# Reading mutations in a minibinder for a MarR family regulator

The starting design is an 89-residue minibinder with an N-terminal loop and three helices. Its target is an EPS-associated transcriptional regulator of the MarR family, from Sphaerotilaceae.

Target sequence: MNRLTHLQAGASDELELAAMRQVSAEPVGSQRELAARLGISVGKTNFLLQALLRKGLVKVENFRRSDHKIGYLYLLTPSGIAEKARLTRAFIARKEADYAHLHQQIAALKAELARGPASTGDSADAVPPHAP

Starting binder: MSFDFDYDDEEAEEILELAINDINDVRENPENKELEERIGLLGNALFELEQLYEIFEDDEDKQEIVKELIEDAKEDLKEEEEELEKEEQ

Predicted starting complex, target first:
């Protein structure tokens, strides 16, 4: 029953997954734009990106856009692709477990209402629907 | 391909102003930000300033300003990173 504790993502894991999803979906060359997409500050975005770089999940690619300018991109590494998939599966498994638990709770409450006599008990007559 | 990573001159000036503002905000208002956020603001500012140094290659005055900003921000970042290490103890 407590296997969910090992699958629970902290706030850091969810934010890391969100960042890796954004990097995977579109080229990221502006941390300010990534911050806007994530709904967090530029400072938090940079700190997050630096952590992903240190873990080897993201890399910086340099490219020459013109003779006088160099562009920068953040890209997932092979390890980043694998970790993104792992975090995605863990998140889905956690949400599926939560759904099953919630579904069971709702079913129990529905059964309680059906057996619990709030007003009439279980002695009420079964009356067929009356057609108009 | 649809995103433009190069800065024109007007964009470069705007990014320079933003980087300076972020560095000054960390220096003048450190209590308003978490330690990790302060580190991240300086890191982003440094990233932008290093790009601007290359962009301003034909403007000696601006290159000198950017070079000084980079050196100062690196020193500030080192101090903040040392504070983070203390919290890990």
């Amino acid at each position: 029953m407590n296997r969910l504790t090992h699958l629970q993502a902290g706030a850091s894991d969810e934010l890391e997954l969100a960042a890796m999803r954004q990097v995977s979906a579109e080229p990221v060359g502006s941390q300010r734009e990534l911050a806007a997409r994530l709904g967090i500050s530029v400072g938090k975005t940079n700190f997050l990106l630096q952590a992903l770089l240190r873990k080897g999940l993201v890399k910086v690619e340099n490219f020459r856009r013109s003779d006088h300018k160099i562009g920068y991109l953040y890209l997932l590494t092979p390890s980043g692709i694998a970790e993104k998939a792992r975090l995605t599966r863990a998140f889905i498994a956690r949400k599926e477990a939560d759904y099953a638990h919630l579904h069971q709770q709702i079913a129990a409450l529905k059964a309680e209402l059906a057996r619990g006599p709030a007003s009439t008990g279980d002695s009420a007559d079964a009356v067929p629907p009356h057609a108009p | 391909m649809s995103f433009d990573f190069d800065y024109d001159d007007e964009e470069a000036e705007e990014i320079l102003e933003l980087a300076i503002n972020d560095i000054n905000d960390v220096r003048e208002n450190p209590e308003n930000k978490e330690l990790e956020e302060r580190i991240g603001l300086l890191g982003n500012a440094l990233f932008e300033l290093e790009q601007l140094y290359e962009i301003f290659e034909d403007d000696e005055d601006k290159q000198e300003i950017v070079k000084e900003l980079i050196e100062d921000a690196k020193e500030d970042l080192k101090e903040e990173e040392e504070e983070l290490e203390k919290e890990e103890q």

The binder's loop lies against the target around Pro27 to Gly29 and Arg65 to Leu73. Helix 1 meets target Arg32, helix 2 runs from target Ser41 and Phe47 across to Tyr72 and His68, and helix 3 also reaches target Phe47.

All structures and binding outcomes here come from computation, and none has been measured. Mutations are always in the binder, and each mutant is made from and compared with the baseline, the best design so far.

## Mutant 1: F5V and D22E

Q: Binder Phe5 rests on target Pro27, Val28, Gly29 and Leu73, while binder Asp22 forms a salt bridge with target Arg32. What happens if the first shrinks and the second lengthens?

A: Predicted binding is greatly reduced, and the binder has no reliable placement. Valine may leave the nonpolar patch underfilled, or glutamate may misalign the salt bridge, but their effects cannot be separated.

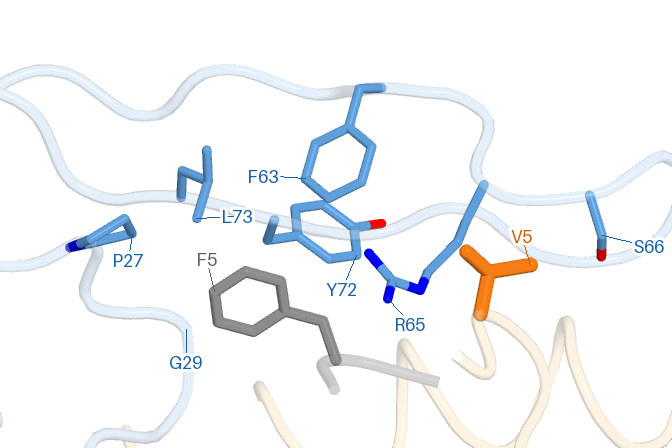
F5V is overlaid near target Pro27, Gly29, Phe63 and Leu73, with the old side chain gray, the new one orange and target residues blue. The close-ups each come from a single predicted structure, whose polar contacts are dashed; a bond that most other predictions lack is treated as absent in the text.

## Mutant 2: E11K and L84Y

Q: Binder Glu11 in helix 1 has no lasting target contact, and Leu84 in helix 3 lies against target Phe47. How do lysine and tyrosine fare there?

A: This mutant is expected to be a stronger binder and becomes the baseline. Lys11 makes no lasting contact, while Tyr84 keeps the one with target Phe47. An aromatic ring may suit that partner better, though the charge reversal could also contribute.

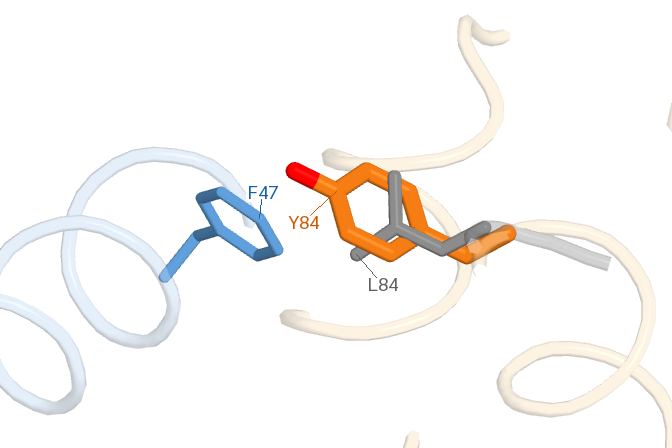
L84Y is shown beside target Phe47.

## Mutant 3: E68D and E81L

Q: Neither Glu68 nor Glu81, both in binder helix 3, steadily touches the target. What follows from shortening one and making the other nonpolar?

A: The pair is predicted to destabilize the complex severely, leaving its arrangement uncertain. Contacts do not explain this, although aspartate favors helices less than glutamate does and might weaken the fold.

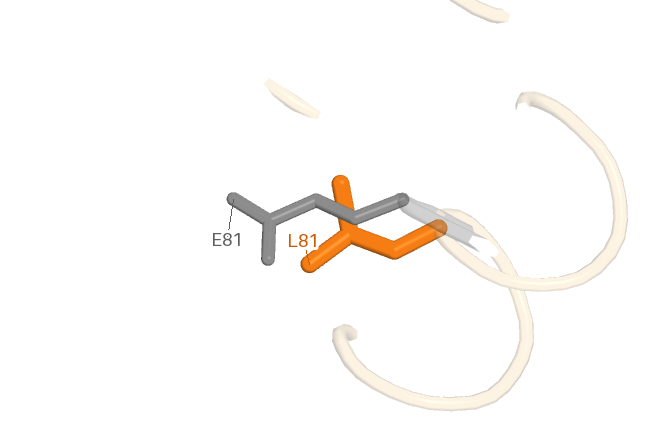
E81L is shown with no target residue close enough to draw.

## Mutant 4: E81L and K86R

Q: Binder Lys86, near the end of helix 3, lacks a regular target partner, as does Glu81. What if E81L comes with arginine at 86?

A: The modelled interaction gets weaker, and no dependable pose emerges. K86R preserves the positive charge, making E81L the larger chemical change, but this pair alone cannot assign the loss.

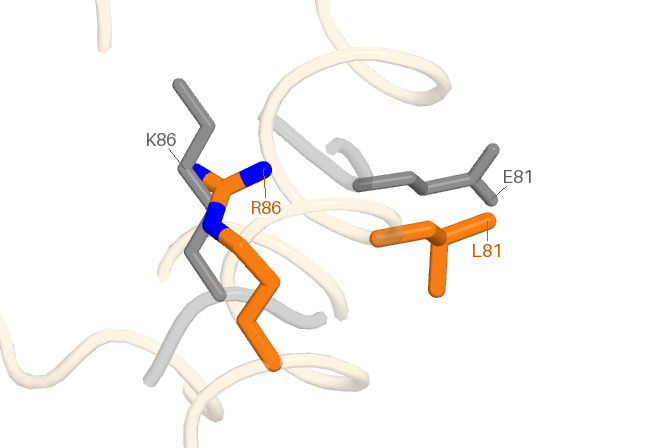
E81L and K86R are shown with no target residue in range.

## Mutant 5: E36R, G40R and G43A

Q: In binder helix 2, Glu36 lies on target Phe47, Gly40 grazes target Gly43, Asn46 and Phe47, and the binder's own Gly43 brushes target Asn46. What do two arginines and an alanine do?

A: The mutant is expected to be a far weaker binder, with no settled position. Side chains replacing the glycines may crowd the target helix, and the arginines could repel target Lys44.

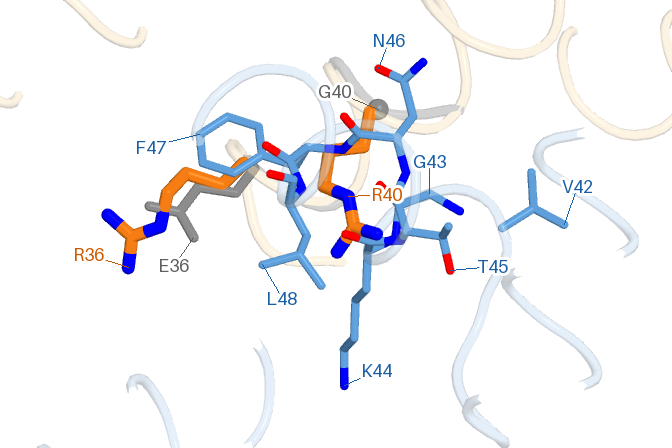
E36R and G40R are overlaid near target Gly43, Lys44, Asn46 and Phe47.

## Mutant 6: E81L

Q: Binder Glu81 has no consistent target contact. What does leucine do here by itself?

A: Predicted binding is reduced, and the pose is uncertain. Exposing a nonpolar group in a highly charged helix may be unfavorable. By comparison, K86R appears to have mattered little in mutant 4, while E68D probably deepened the loss in mutant 3.

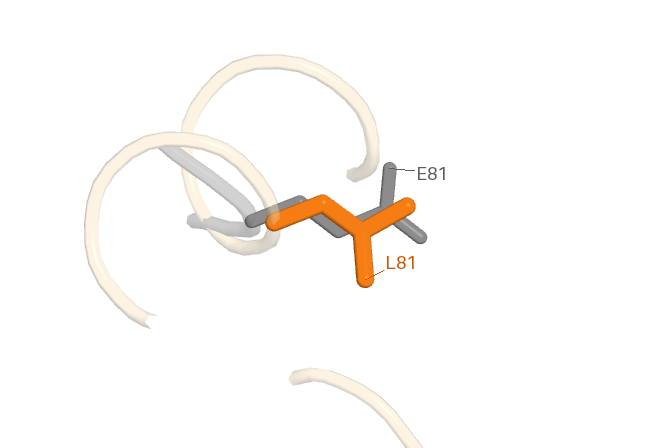
E81L is shown without any nearby target residue.

## Mutant 7: E88L

Q: Binder Glu88, at the tip of helix 3, holds no steady contact either. How does the same exchange play out here?

A: Predicted binding is essentially unchanged, so the baseline keeps Glu88. Leu88 finds no partner, although binder Phe3 now meets target Pro27. A helix end may simply be more forgiving.

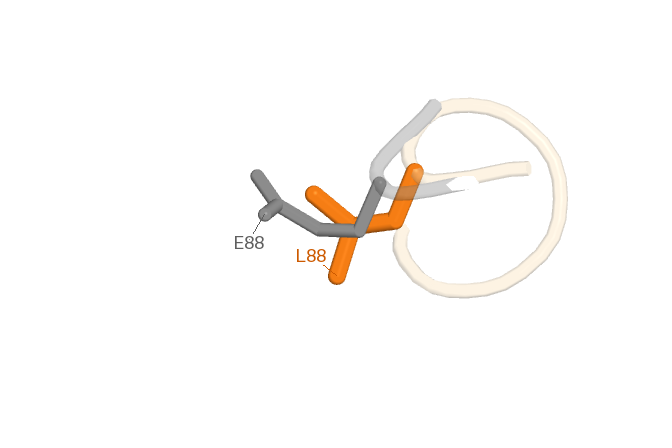
E88L is shown with no target residue near enough to include.

## Mutant 8: E36D

Q: Binder Glu36 in helix 2 leans on target Phe47. What comes of a shorter side chain with the same charge?

A: The modelled interaction stays about as strong, and the mutation is not kept. Asp36 still touches target Phe47 and adds packing and a salt bridge with target Lys44. Exposed ion pairs compete with water, which may explain why this one adds so little.

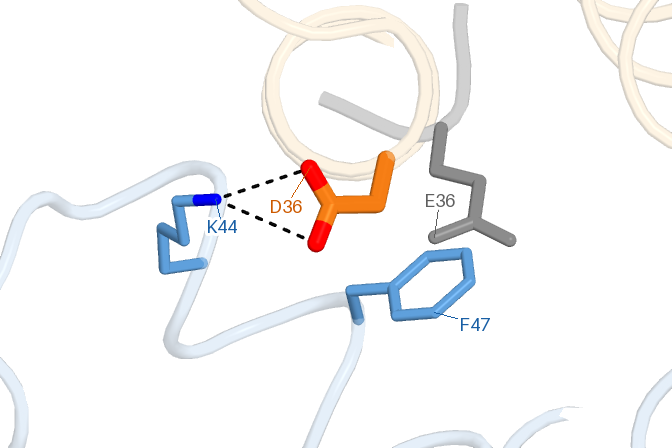
E36D is shown with target Lys44 and Phe47.

## Mutant 9: L41K

Q: Binder Leu41 in helix 2 covers target Val42 and Gly43. What is the effect of lysine?

A: L41K is predicted to destabilize the complex greatly, and the binder cannot be placed with confidence. This small nonpolar patch probably offers nothing to compensate a charge partly removed from water.

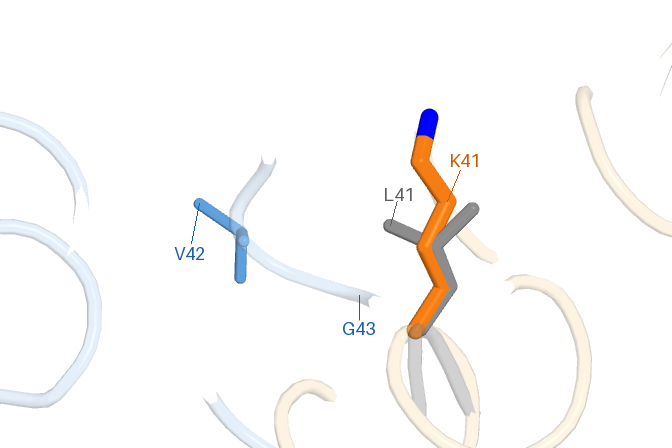
L41K is overlaid beside target Val42 and Gly43.

## Mutant 10: L18F and F47W

Q: Binder Leu18 in helix 1 sits against target Arg32, and binder Phe47 in helix 2 against target Tyr72. What happens when both grow?

A: The modelled interaction gets much weaker, with no trustworthy pose. Both sites stay hydrophobic, so size or shape is the likely problem, at either position or both.

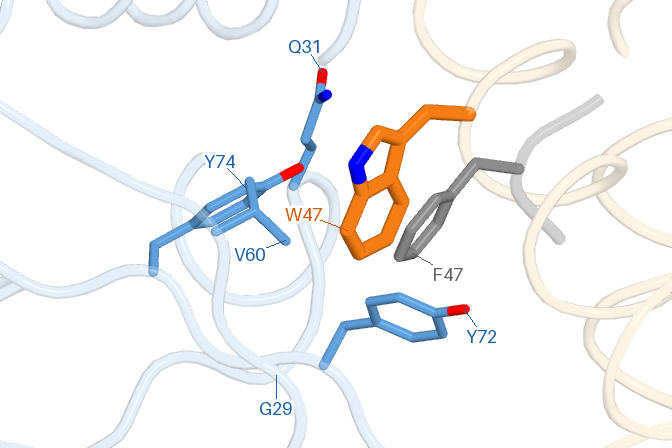
F47W is shown among target Gln31, Val60, Tyr72 and Tyr74.

## Mutant 11: G40N

Q: Binder Gly40 only skims target Gly43, Asn46 and Phe47. How does asparagine alone fare there?

A: Predicted binding falls sharply, and the docking becomes uncertain. Together with mutant 5, this suggests that the helices approach too closely for a sizeable side chain. A residue with faint contacts can matter because of the room it leaves.

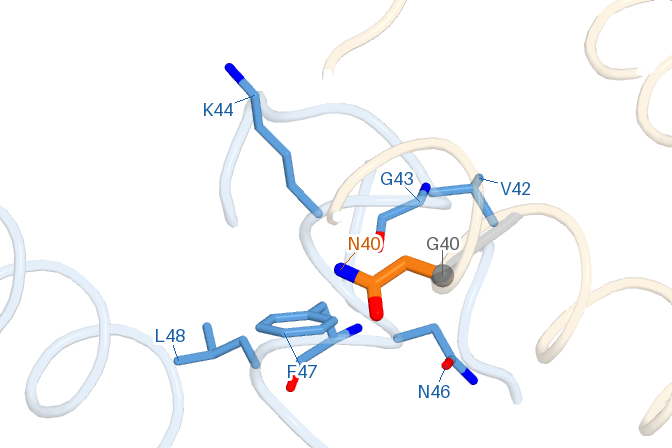
G40N is overlaid near target Gly43, Asn46 and Phe47.

## Mutant 12: K62L

Q: Binder Lys62 in helix 3 has no stable contact with the target. What does leucine change?

A: K62L is predicted to stabilize the complex and joins the baseline. Leu62 has no target partner either, but the pose shifts. Binder Phe3, Asp6 and Tyr7 gain packing on target Pro27, Ile70 and Gly71, respectively. Binder Glu36 loses its packing on target Phe47, Leu41 leaves target Gly43, and Glu48 gives up its salt bridge with target Arg32. The benefit is presumably indirect, perhaps through packing within the binder.

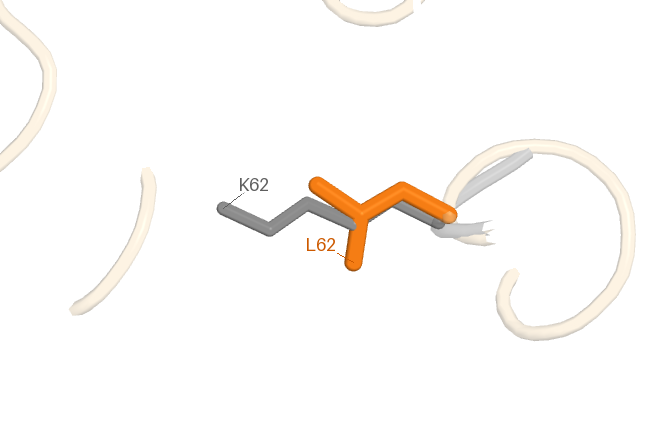
K62L is shown in an overlay with no target residue close by.

## Mutant 13: I15T

Q: Binder Ile15 in helix 1 makes no persistent target contact. What about the smaller, more polar threonine?

A: Predicted binding is improved, and Thr15 is carried forward. It makes no persistent contact either, so the interface offers no clear explanation.

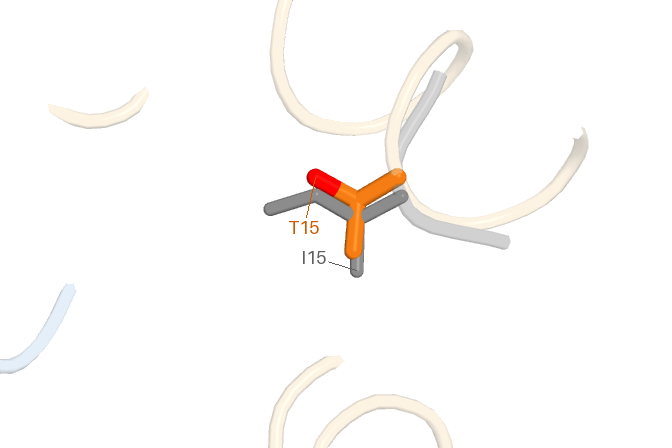
I15T is shown with no target residue within drawing range.

## Mutant 14: Y7V and E48V

Q: Binder Tyr7 in the loop now shares a backbone hydrogen bond with target Ile70 and lies on target Gly71 and Tyr72. Binder Glu48 in helix 2 hydrogen-bonds to that same Tyr72. What if both become valine?

A: This mutant is expected to be a much weaker binder, and its placement is unreliable. Valine could keep the backbone bond, but it offers neither a broad ring nor a polar tip. Losing either might disturb the fit around target Tyr72.

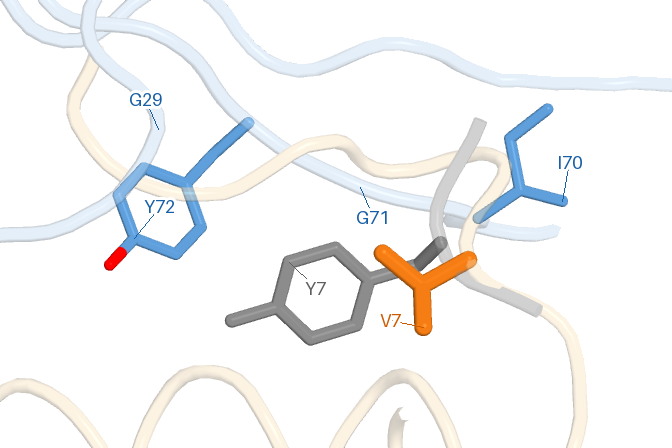
Y7V is overlaid near target Ile70, Gly71 and Tyr72.

## Mutant 15: D8G and E81L

Q: Binder Asp8 in the loop has no regular partner, while Glu81 now lightly touches target Leu4. How do glycine and leucine do together?

A: The modelled interaction gets weaker. Gly8 just brushes target Ile70, and Leu81 holds no lasting contact. Glycine may loosen the loop, but the earlier behavior of E81L could be explanation enough.

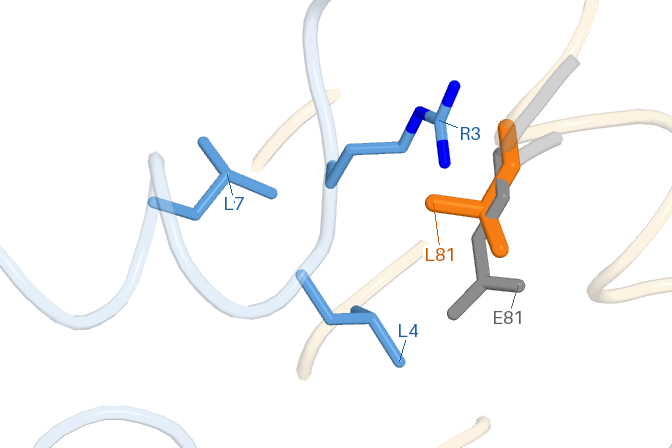
E81L is shown near target Arg3, Leu4 and Leu7.

## Mutant 16: N44D

Q: Binder Asn44, midway along helix 2, nestles against target Gln31 and Val42. What happens with a similar shape carrying a negative charge?

A: Predicted binding is drastically reduced, and no convincing pose remains. Since size hardly changes, the likely cause is a partly buried charge or the loss of the amide's ability to donate hydrogen bonds.

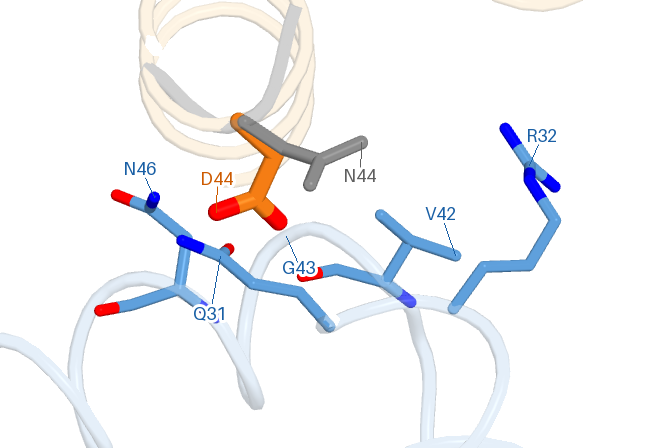
N44D is overlaid among target Gln31, Arg32, Val42 and Asn46.

## Mutant 17: I65E, A73G and E81L

Q: In binder helix 3, Ile65 and Ala73 have no steady target contacts, and Glu81 grazes target Leu4. What results from glutamate, glycine and leucine, respectively?

A: The trio is predicted to destabilize the complex strongly. None of the new residues keeps a target contact, although binder Phe5 gains one with target Pro27 and Leu18 with target Arg32. Charging a hydrophobic position and putting glycine in a helix may undermine the binder's own fold.

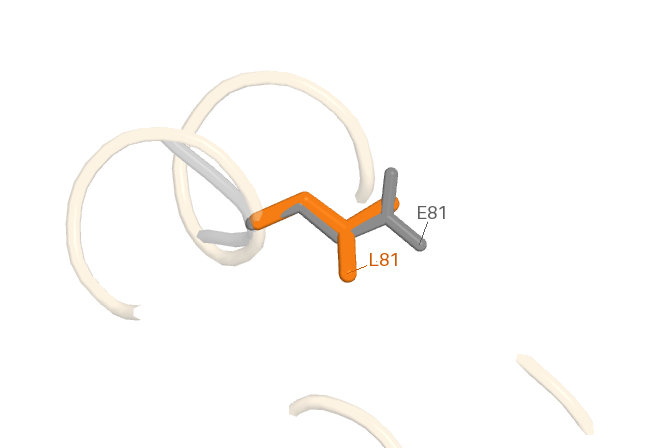
E81L is shown in an overlay with no target residue near enough to draw.

## Mutant 18: E81L

Q: With binder Glu81 at the edge of target Leu4, what does leucine alone do on this baseline?

A: The mutant is expected to be a weaker binder. Leu81 packs against target Arg3, while binder Tyr7 loses its contact with target Tyr72. Glutamate may better suit the nearby arginine, but leucine was also unfavorable before that contact arose, so an effect within the binder is plausible.

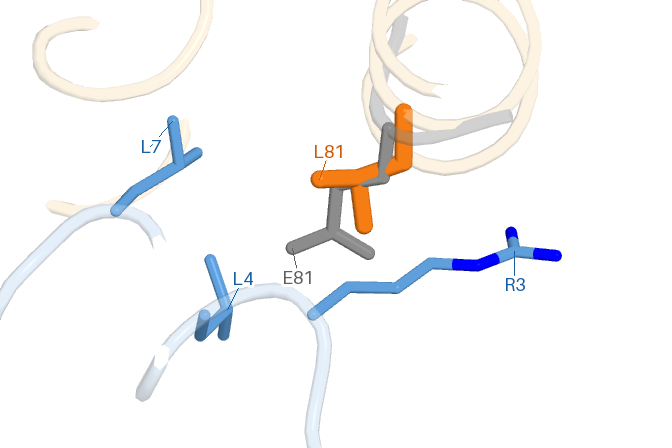
E81L is shown alongside target Arg3, Leu4 and Leu7.

## Mutant 19: D6L, E36D and L41I

Q: Binder Asp6 in the loop forms a salt bridge with target Arg65. In helix 2, Glu36 faintly touches target Phe47 and Leu41 rests on target Val42. What do leucine, aspartate and isoleucine bring?

A: The modelled interaction gets stronger, and all three mutations are kept. Leu6 trades the salt bridge for packing on target Ile70, Asp36 meets target Leu7, and Ile41 just reaches target Gly43. Binder Leu18 gains packing and a backbone hydrogen bond with target Arg32, and Glu48 exchanges its bond to target Tyr72 for a salt bridge with that arginine. The nonpolar match at position 6 may help, but no single mutation can be credited.

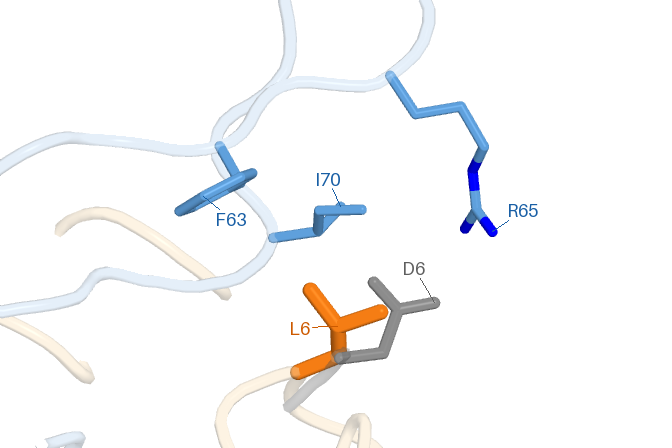
D6L is shown with target Phe63, Arg65 and Ile70.

## The final design

Mutant 19 is the best overall and is expected to be a far stronger binder than the starting design, with a confidently modelled interface. It carries D6L, E11K, I15T, E36D, L41I, K62L and L84Y.

Final binder: MSFDFLYDDEKAEETLELAINDINDVRENPENKELDERIGILGNALFELEQLYEIFEDDEDLQEIVKELIEDAKEDLKEEEEEYEKEEQ

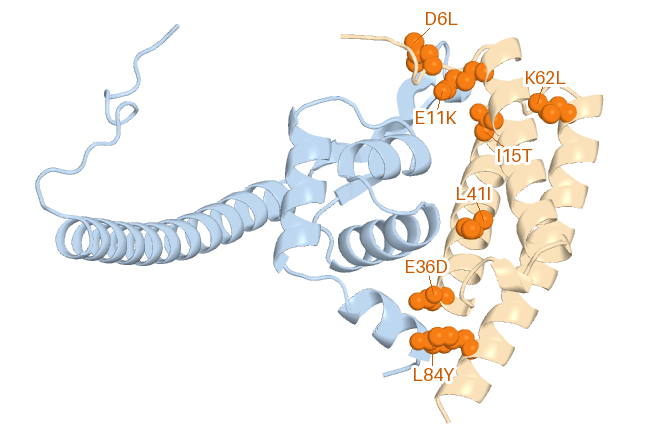
The whole final complex shows the target in pale blue, the binder in pale orange and side chains that differ from the start as orange spheres.

## What this target wants from a binder

The predictions favor hydrophobic and aromatic groups along the target's strands. Binder Phe5 covers target Phe63 and Leu73, Leu6 meets target Ile70, and Tyr7 pairs its backbone with that isoleucine while resting on target Tyr72. Binder Phe47 fits against target Val60, Tyr72 and Tyr74.

Against the target's helices, they favor glycine at binder position 40, a branched nonpolar residue at 41, and neutral Asn44 beside target Gln31 and Val42. Binder Ile39 covers target Phe47. Aromatic Tyr84 ends up on target Arg3, Leu4 and Leu7, flanked by binder Glu81 and Glu88.

Polar partners complete the modelled interface, though most are not tested singly. Binder Asp22 and Glu48 pair with target Arg32, Glu37 with target Ser41, Gln51 and Glu54 with target Lys69, and Glu57 with target His68. Away from the target, Thr15 and Leu62 each improve predicted binding.

The predictions most clearly disfavor a sizeable side chain at binder position 40, lysine at 41, aspartate at 44 and leucine at 81. Shrinking Phe5 or Tyr7, enlarging Leu18 or Phe47, and placing helix-weakening residues in helix 3 also look risky, although that evidence comes only from combined mutations.